Side-chain replacements in a minibinder against a bS18 acetyltransferase

The starting design is a helical minibinder of 75 residues that lays its second and third helices and its C-terminal tail against the [ribosomal protein bS18]-alanine N-acetyltransferase from Bacillota. All structures and binding effects here are computed predictions, and experiments might show something different.

Target sequence: MHETTDRVIVRPMTEEDLPQVETIEQESFSMPWSLDAFRSTIAREDTIYMVACEEDEIVGYCGMYVSFDEGEIPNVAVKSTSRNRGTGEKMLAVLLECAAARGVSSVFLEVRESNGAARRLYGKLGFQEAGIRKNFYEKPREHAVIMWKK

Starting binder sequence: DDIERWLRGDDLESMKKAIRYLRQEALRLPQELRDRKLDRLLEIEKRGDAEALRDERIRIYRSIEENRGKMPPPR

On helix 2, binder Leu12, Met15, Lys16 and Ile19 gather around target Phe68, while binder Arg23 and Gln24 make polar contacts with the target's strands near Glu72. Helix 3 runs past target Ala37 and Ser40 and along the charged loop of Arg44, Glu45 and Asp46. In the tail, binder Pro73 and Pro74 rest on target loops, and binder Arg75 pairs with target Glu25. This design is the first baseline, and any variant that improves on the baseline takes its place.

1. Predicted binding after Gln24→Glu is weaker. The glutamine, on helix 2, hydrogen-bonds to target Glu72, Glu110 and Arg133, a mixed site that suits an amide able both to donate and to accept. Glutamate has nearly the same shape, but it lacks the donor and brings a negative charge toward the target's carboxylates. That is probably why the variant has no reliable pose.

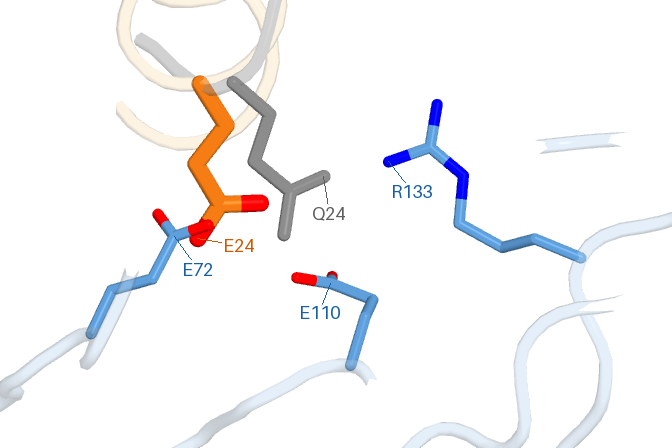
Gln24→Glu overlaid on the baseline pose, with the old side chain in gray, the new one in orange, and target Glu72, Glu110 and Arg133 in blue. Here and below, any dashes link polar atoms that lie close in one sampled model; the text follows the consensus of the predictions, so the two can differ.

2. Applied to the baseline, Glu45→Ile is predicted to be about neutral for binding. Binder Glu45, on helix 3, lies against target Ser67 and Phe68, hydrogen-bonding to the serine and to the phenylalanine's backbone. Isoleucine retains only the packing against Phe68, which suggests that those hydrogen bonds bring little net benefit. The baseline stays as it is.

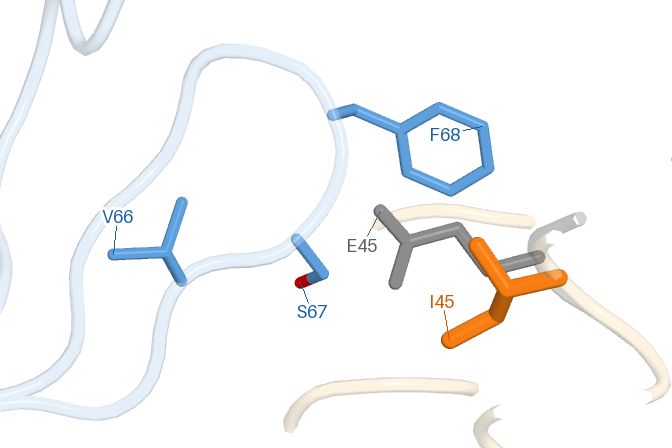
Glu45→Ile beside target Val66, Ser67 and Phe68.

3. Under Leu38→Phe, the computed affinity moves downward. The leucine, in the middle of helix 3, fits against target Arg44 and Tyr65, and with phenylalanine the binder cannot be placed with confidence. Both side chains are hydrophobic, so the likely difficulty is fitting a larger, flat ring into that space.

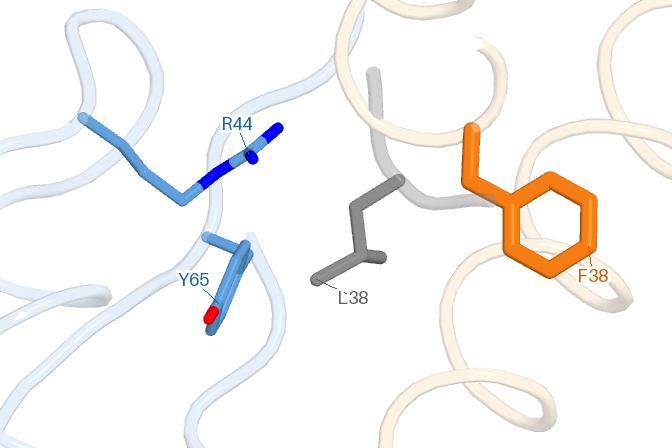
Leu38→Phe overlaid on the baseline pose, with target Arg44 and Tyr65.

4. With Glu45→Val, the binder's modelled hold on the target tightens. Valine gives up the glutamate's hydrogen bonds but stays in contact with both target Ser67 and Phe68, whereas isoleucine keeps only Phe68. The smaller branched side chain may simply fit better, since hydrophobicity alone would favor isoleucine too. The gain comes even though binder Glu13 now approaches the like charge of target Glu70. This variant becomes the baseline.

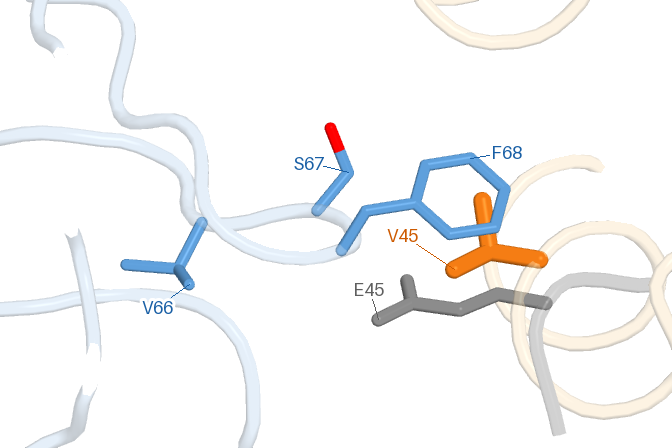
Glu45→Val beside target Val66, Ser67 and Phe68.

5. Met15→Tyr, Arg23→Gln and Leu42→Pro together: predicted binding deteriorates sharply against the baseline. Binder Met15 only grazes target Phe68, but binder Arg23 lies on target Tyr65, hydrogen-bonds to Ser67 and forms a salt bridge with Glu72. Binder Leu42 rests on target Glu45 and Asp46. No convincing pose survives. Losing the arginine's charge and putting proline into helix 3 are both plausible causes, though the variant cannot separate its replacements.

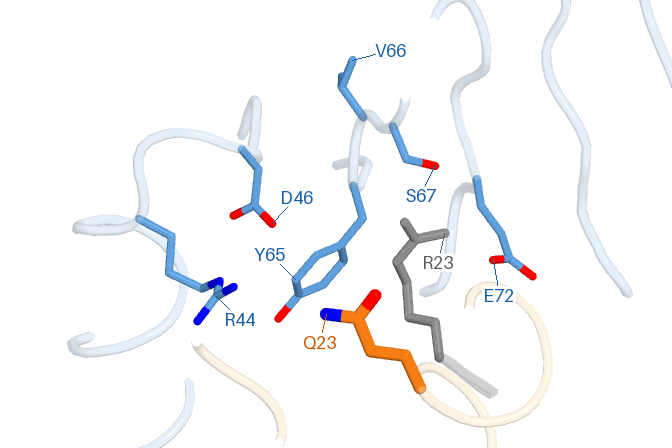
Arg23→Gln overlaid on the baseline pose, with target residues including Tyr65, Ser67 and Glu72.

6. If Arg20→Thr, Arg23→Met and Pro73→Val are applied, binding is expected to go down steeply. In the baseline, binder Arg20 pairs with target Glu70 and leans on Phe108, binder Arg23 pairs with target Glu72, and binder Pro73 touches target Met31. The variant has no dependable placement. Taking positive charge away from an acidic strand could account for that, but no single replacement can be assigned the loss.

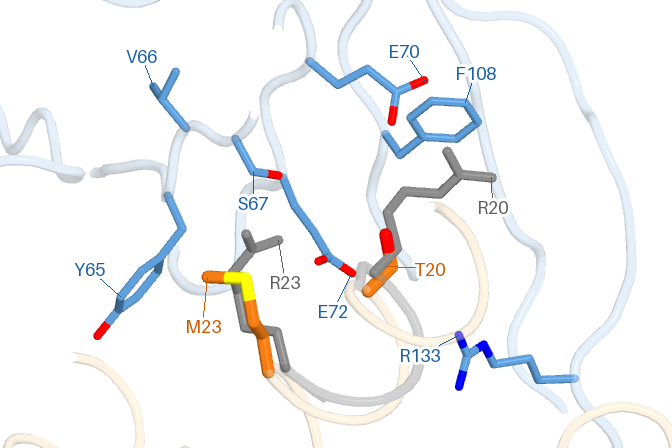
Arg23→Met and Arg20→Thr overlaid on the baseline pose, with target residues including Tyr65, Glu70, Glu72 and Phe108.

7. Modelled binding after Asp35→Tyr is far weaker. The aspartate, on helix 3, hydrogen-bonds to target Ser40, and with tyrosine the binder's position becomes uncertain. A short carboxylate is a good acceptor for a nearby hydroxyl, while a long aromatic side chain probably overshoots it and crowds the target helix.

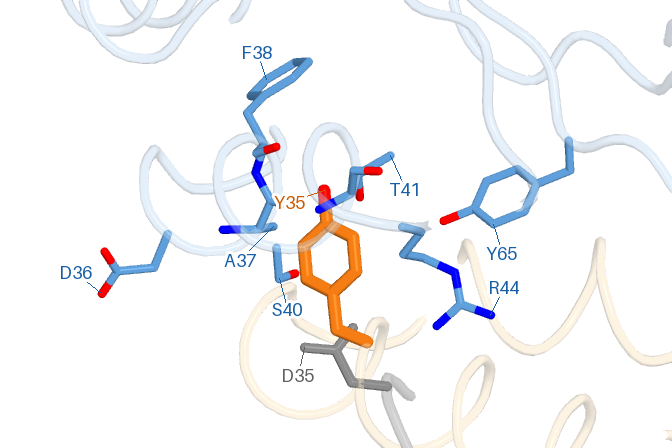
Asp35→Tyr overlaid on the baseline pose, with target residues including Ala37, Ser40, Thr41 and Arg44.

8. Applied to the baseline, Arg23→Trp strongly disfavors predicted binding. Here position 23 changes alone, and the arginine's contacts with target Tyr65, Ser67 and Glu72 give way to a poorly defined complex. An indole could in principle lie against the tyrosine, but it is rigid and offers no charge to Glu72, so bulk appears to be no substitute for arginine.

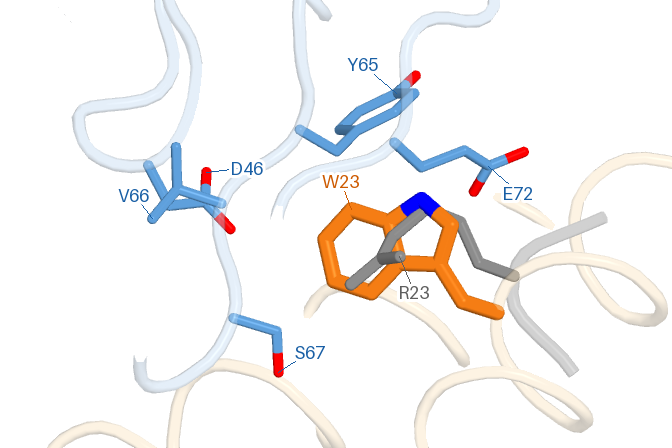
Arg23→Trp with target Asp46, Tyr65, Val66, Ser67 and Glu72.

9. Under Arg34→Asn, the computed affinity falls a long way. In the baseline this helix 3 arginine donates a hydrogen bond to the backbone of target Ala37, and the variant finds no clear seat on the target. Asparagine is also a donor, but it is probably too short to span the same gap. The lost positive charge may matter as well.

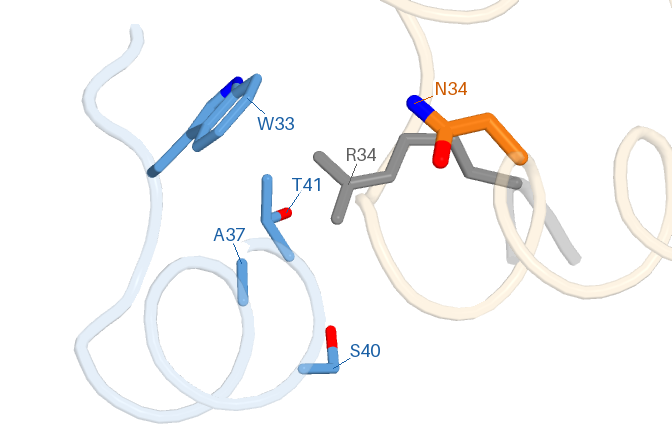
Arg34→Asn with target Trp33, Ala37, Ser40 and Thr41.

10. With Leu38→Pro, the predicted hold loosens. Leucine contacts target Tyr65 and makes a hydrogen bond from its own backbone to target Arg44, whereas proline has no lasting contact. The binder also shifts: its Leu12 and Lys16 leave target Phe68, its Lys16 loses target Asp69, and its Asp2 picks up target Gly131 and Ile132. Proline probably distorts helix 3, and the new contacts do not make up the difference.

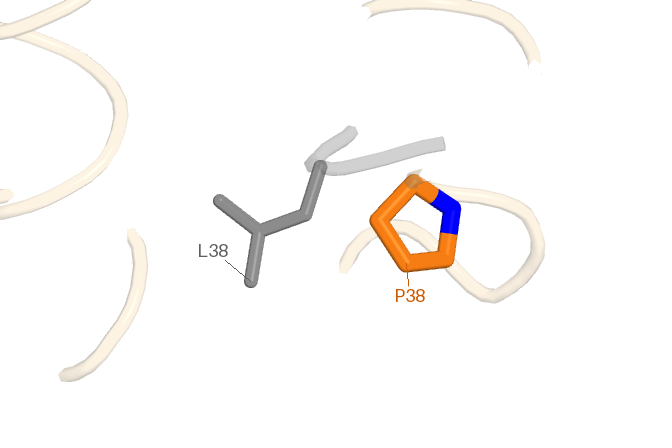
Leu38→Pro with the old binder overlaid on the new pose and no target residue near enough to draw.

11. Arg23→Asp: computed binding deteriorates greatly against the baseline. No trustworthy pose remains. Aspartate is presumably too short to reproduce the arginine's contacts with target Tyr65 and Ser67, and it puts a negative charge where target Glu72 had a positive partner.

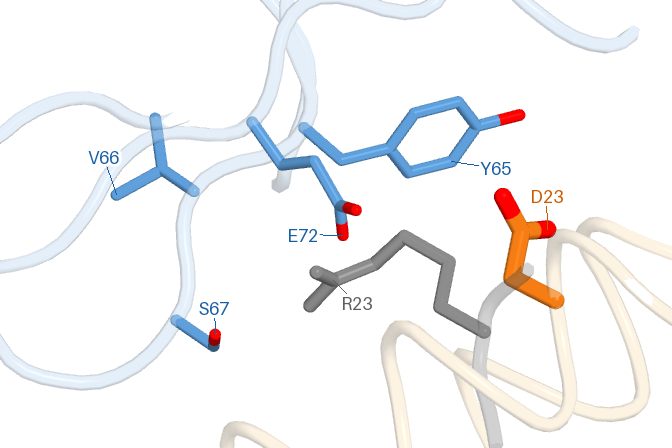
Arg23→Asp overlaid on the baseline pose, with target Tyr65, Val66, Ser67 and Glu72.

12. If Arg23→Glu is applied, binding is predicted to drop steeply. The extra methylene relative to aspartate does not restore a defined pose, and the charge still opposes that of target Glu72. Since neutral tryptophan also fares badly, repulsion is unlikely to be the whole story. The site seems to need the reach, hydrogen-bond donors and positive charge that arginine combines.

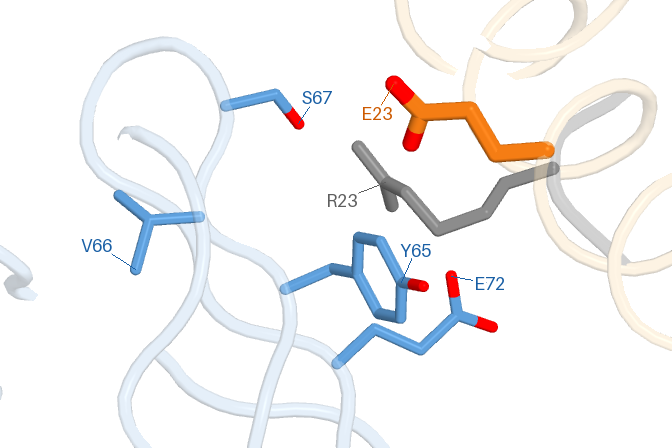
Arg23→Glu overlaid on the baseline pose, with target Tyr65, Val66, Ser67 and Glu72.

13. Predicted binding after Glu51→Lys is stronger. Position 51 is on binder helix 4, and neither side chain makes a persistent contact with the target, so the contacts do not explain the gain. A more positive binder might suit this rather acidic site at long range, but that is conjecture. Lys51 joins Val45 in the baseline.

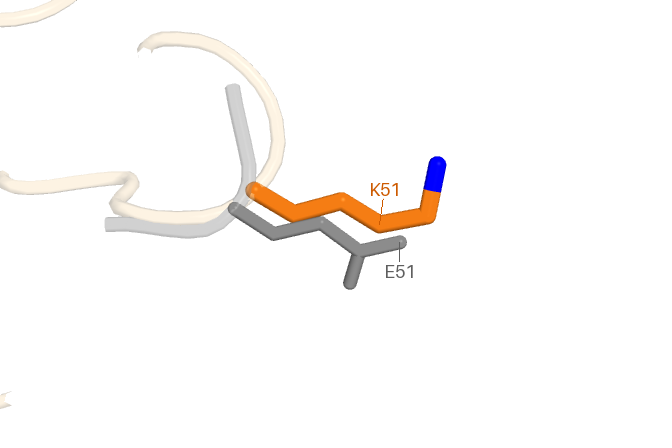
Glu51→Lys, with no target residue near enough to draw.

14. Applied to the baseline, Asp39→Tyr heavily disfavors modelled binding. The aspartate, on helix 3, forms a salt bridge with target Arg44, and the variant does not dock convincingly. Tyrosine removes the charge and adds bulk, and either could be responsible. Although much of the site is acidic, this spot appears to want a negative partner.

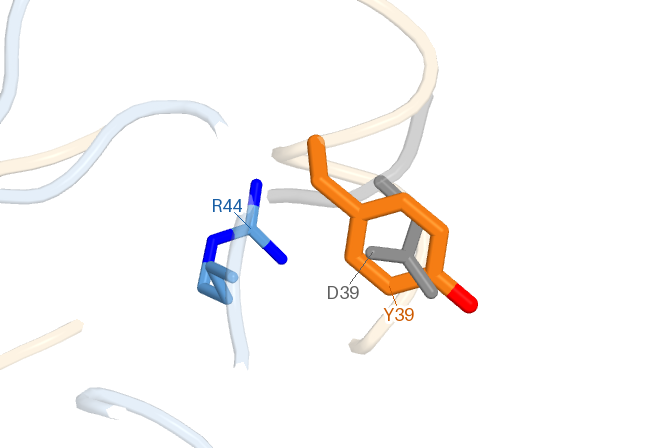
Asp39→Tyr overlaid on the baseline pose, with target Arg44.

15. Under Gln31→Leu, the predicted affinity moves upward. The glutamine, near the start of helix 3, hydrogen-bonds to target Ser34 and the backbone of Asp36 while lying against Asp36 and Ala37. Leucine keeps that packing without the hydrogen bonds, and elsewhere binder Arg20 gains contact with target Glu72. Hydrogen bonds that water can make equally well are often worth little, so nonpolar cover for Ala37 may be the better trade. Leu31 is carried forward.

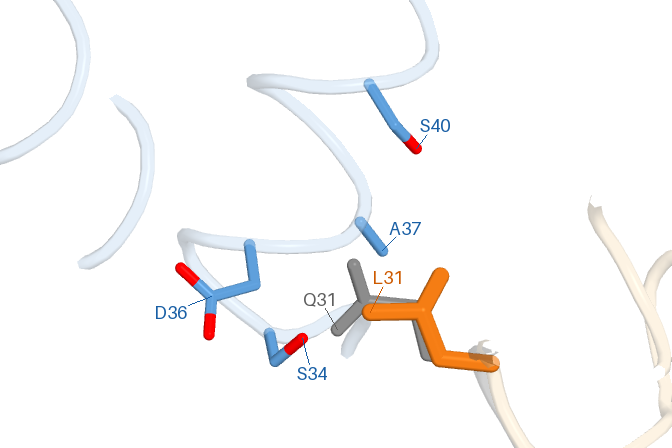
Gln31→Leu beside target Ser34, Asp36, Ala37 and Ser40.

16. With Lys46→Glu, the computed hold loosens greatly. The lysine, late in helix 3, forms a salt bridge with target Glu45, and the glutamate finds no stable partner. Target Asp46 is next along the same loop, so the reversal probably turns attraction to an acidic patch into repulsion.

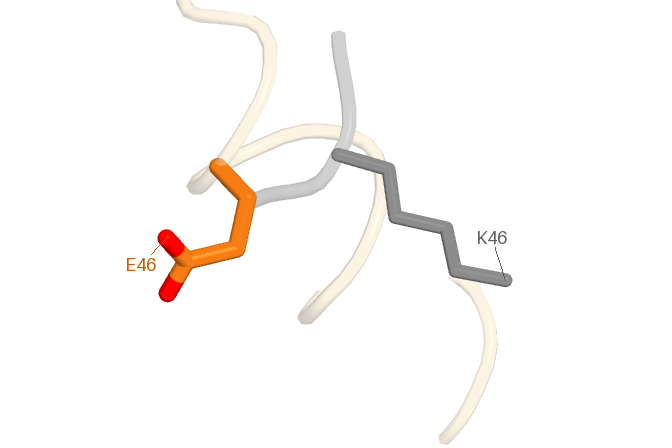
Lys46→Glu with the old binder overlaid on the new pose and no target residue near enough to draw.

17. Met15→Leu, Arg47→Ala and Leu53→Ser together: predicted binding improves over the baseline. Binder Leu15 sits against target Phe68, as the methionine does in the baseline. Binder positions 47, on helix 3, and 53, on helix 4, have no regular contact with the target before or after. The contacts offer no clear explanation, and none of the replacements is tested alone. All three enter the baseline.

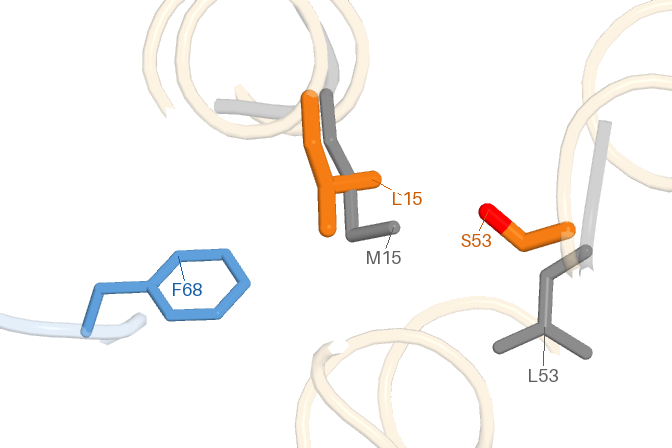
Met15→Leu and Leu53→Ser, shown with target Phe68.

18. If Lys16→Tyr is applied, binding is expected to fall sharply. This helix 2 lysine lies along target Phe68 and Glu70 and ends in a salt bridge with Asp69. With tyrosine there is no well-defined pose. A ring might contact Phe68, but it seems unable to replace a flexible chain that serves both the aromatic residue and its acidic neighbor.

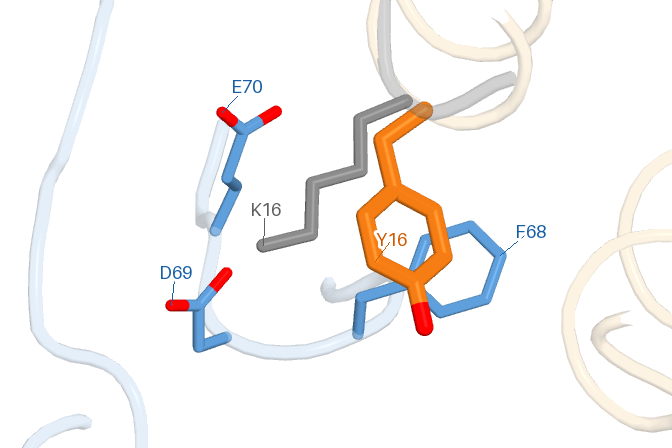
Lys16→Tyr overlaid on the baseline pose, with target Phe68, Asp69 and Glu70.

19. Computed binding after Tyr21→Trp is far weaker. The tyrosine, on helix 2, only brushes target Arg133, yet the variant cannot be reliably positioned. So slight a contact does not explain so large a loss, although the bigger ring might disturb the binder's own packing.

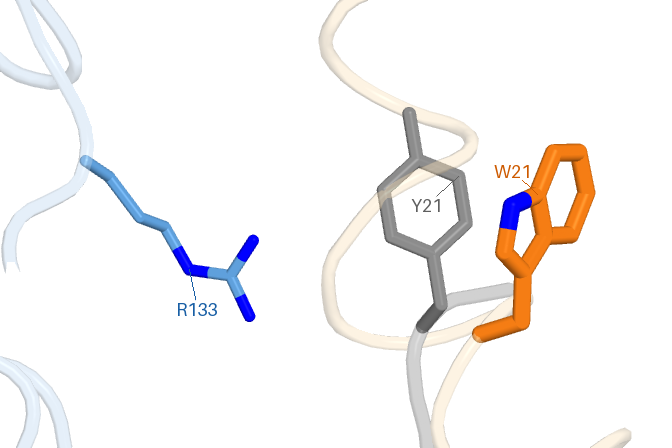
Tyr21→Trp with target Arg133.

The best design overall is variant 17, which carries Met15→Leu, Gln31→Leu, Glu45→Val, Arg47→Ala, Glu51→Lys and Leu53→Ser. Its predicted binding is far better than that of the starting design, and its interface is modelled with confidence.

Final binder sequence: DDIERWLRGDDLESLKKAIRYLRQEALRLPLELRDRKLDRLLEIVKAGDAKASRDERIRIYRSIEENRGKMPPPR

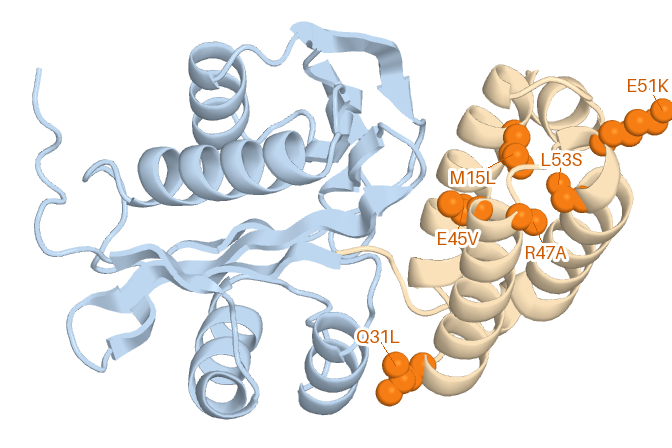
The whole final complex, with the target in pale blue, the binder in pale orange and the side chains that differ from the start as orange spheres.

Against this target, the predictions favor a binder whose helix 2 matches the acidic strands and the Phe68 loop. The clearest case is binder Arg23, which engages target Tyr65, Ser67 and Glu72 and tolerates none of the replacements tried. Next to it, position 24 prefers an amide to an acid for target Glu72, Glu110 and Arg133. Binder Lys16 supplies a long, positive side chain for target Phe68 and Asp69, with binder Leu12 and Leu15 adding nonpolar contact to the ring. Binder Arg20 and the Pro73 to Arg75 tail also remain at the interface, though their individual worth is untested.

On helix 3, the predictions favor matching charge locally, with binder Asp39 facing target Arg44 and binder Lys46 facing target Glu45. They also favor a long donor, binder Arg34, and a short acceptor, binder Asp35, against the target helix bearing Ala37 and Ser40. Aliphatic side chains of modest size suit the packing positions: leucine at binder 31 and 38, and valine at 45. Away from the interface, lysine is preferred to glutamate at binder 51, for reasons the contacts do not show.

The predictions argue against acids at binder positions 23, 24 and 46, proline in helix 3, and new or larger aromatic rings at binder positions 16, 21, 23, 35, 38 and 39. They favor keeping the salt bridges and the hydrogen bonds of binder Gln24, Arg34 and Asp35, while trading those at positions 31 and 45 for compact nonpolar contact.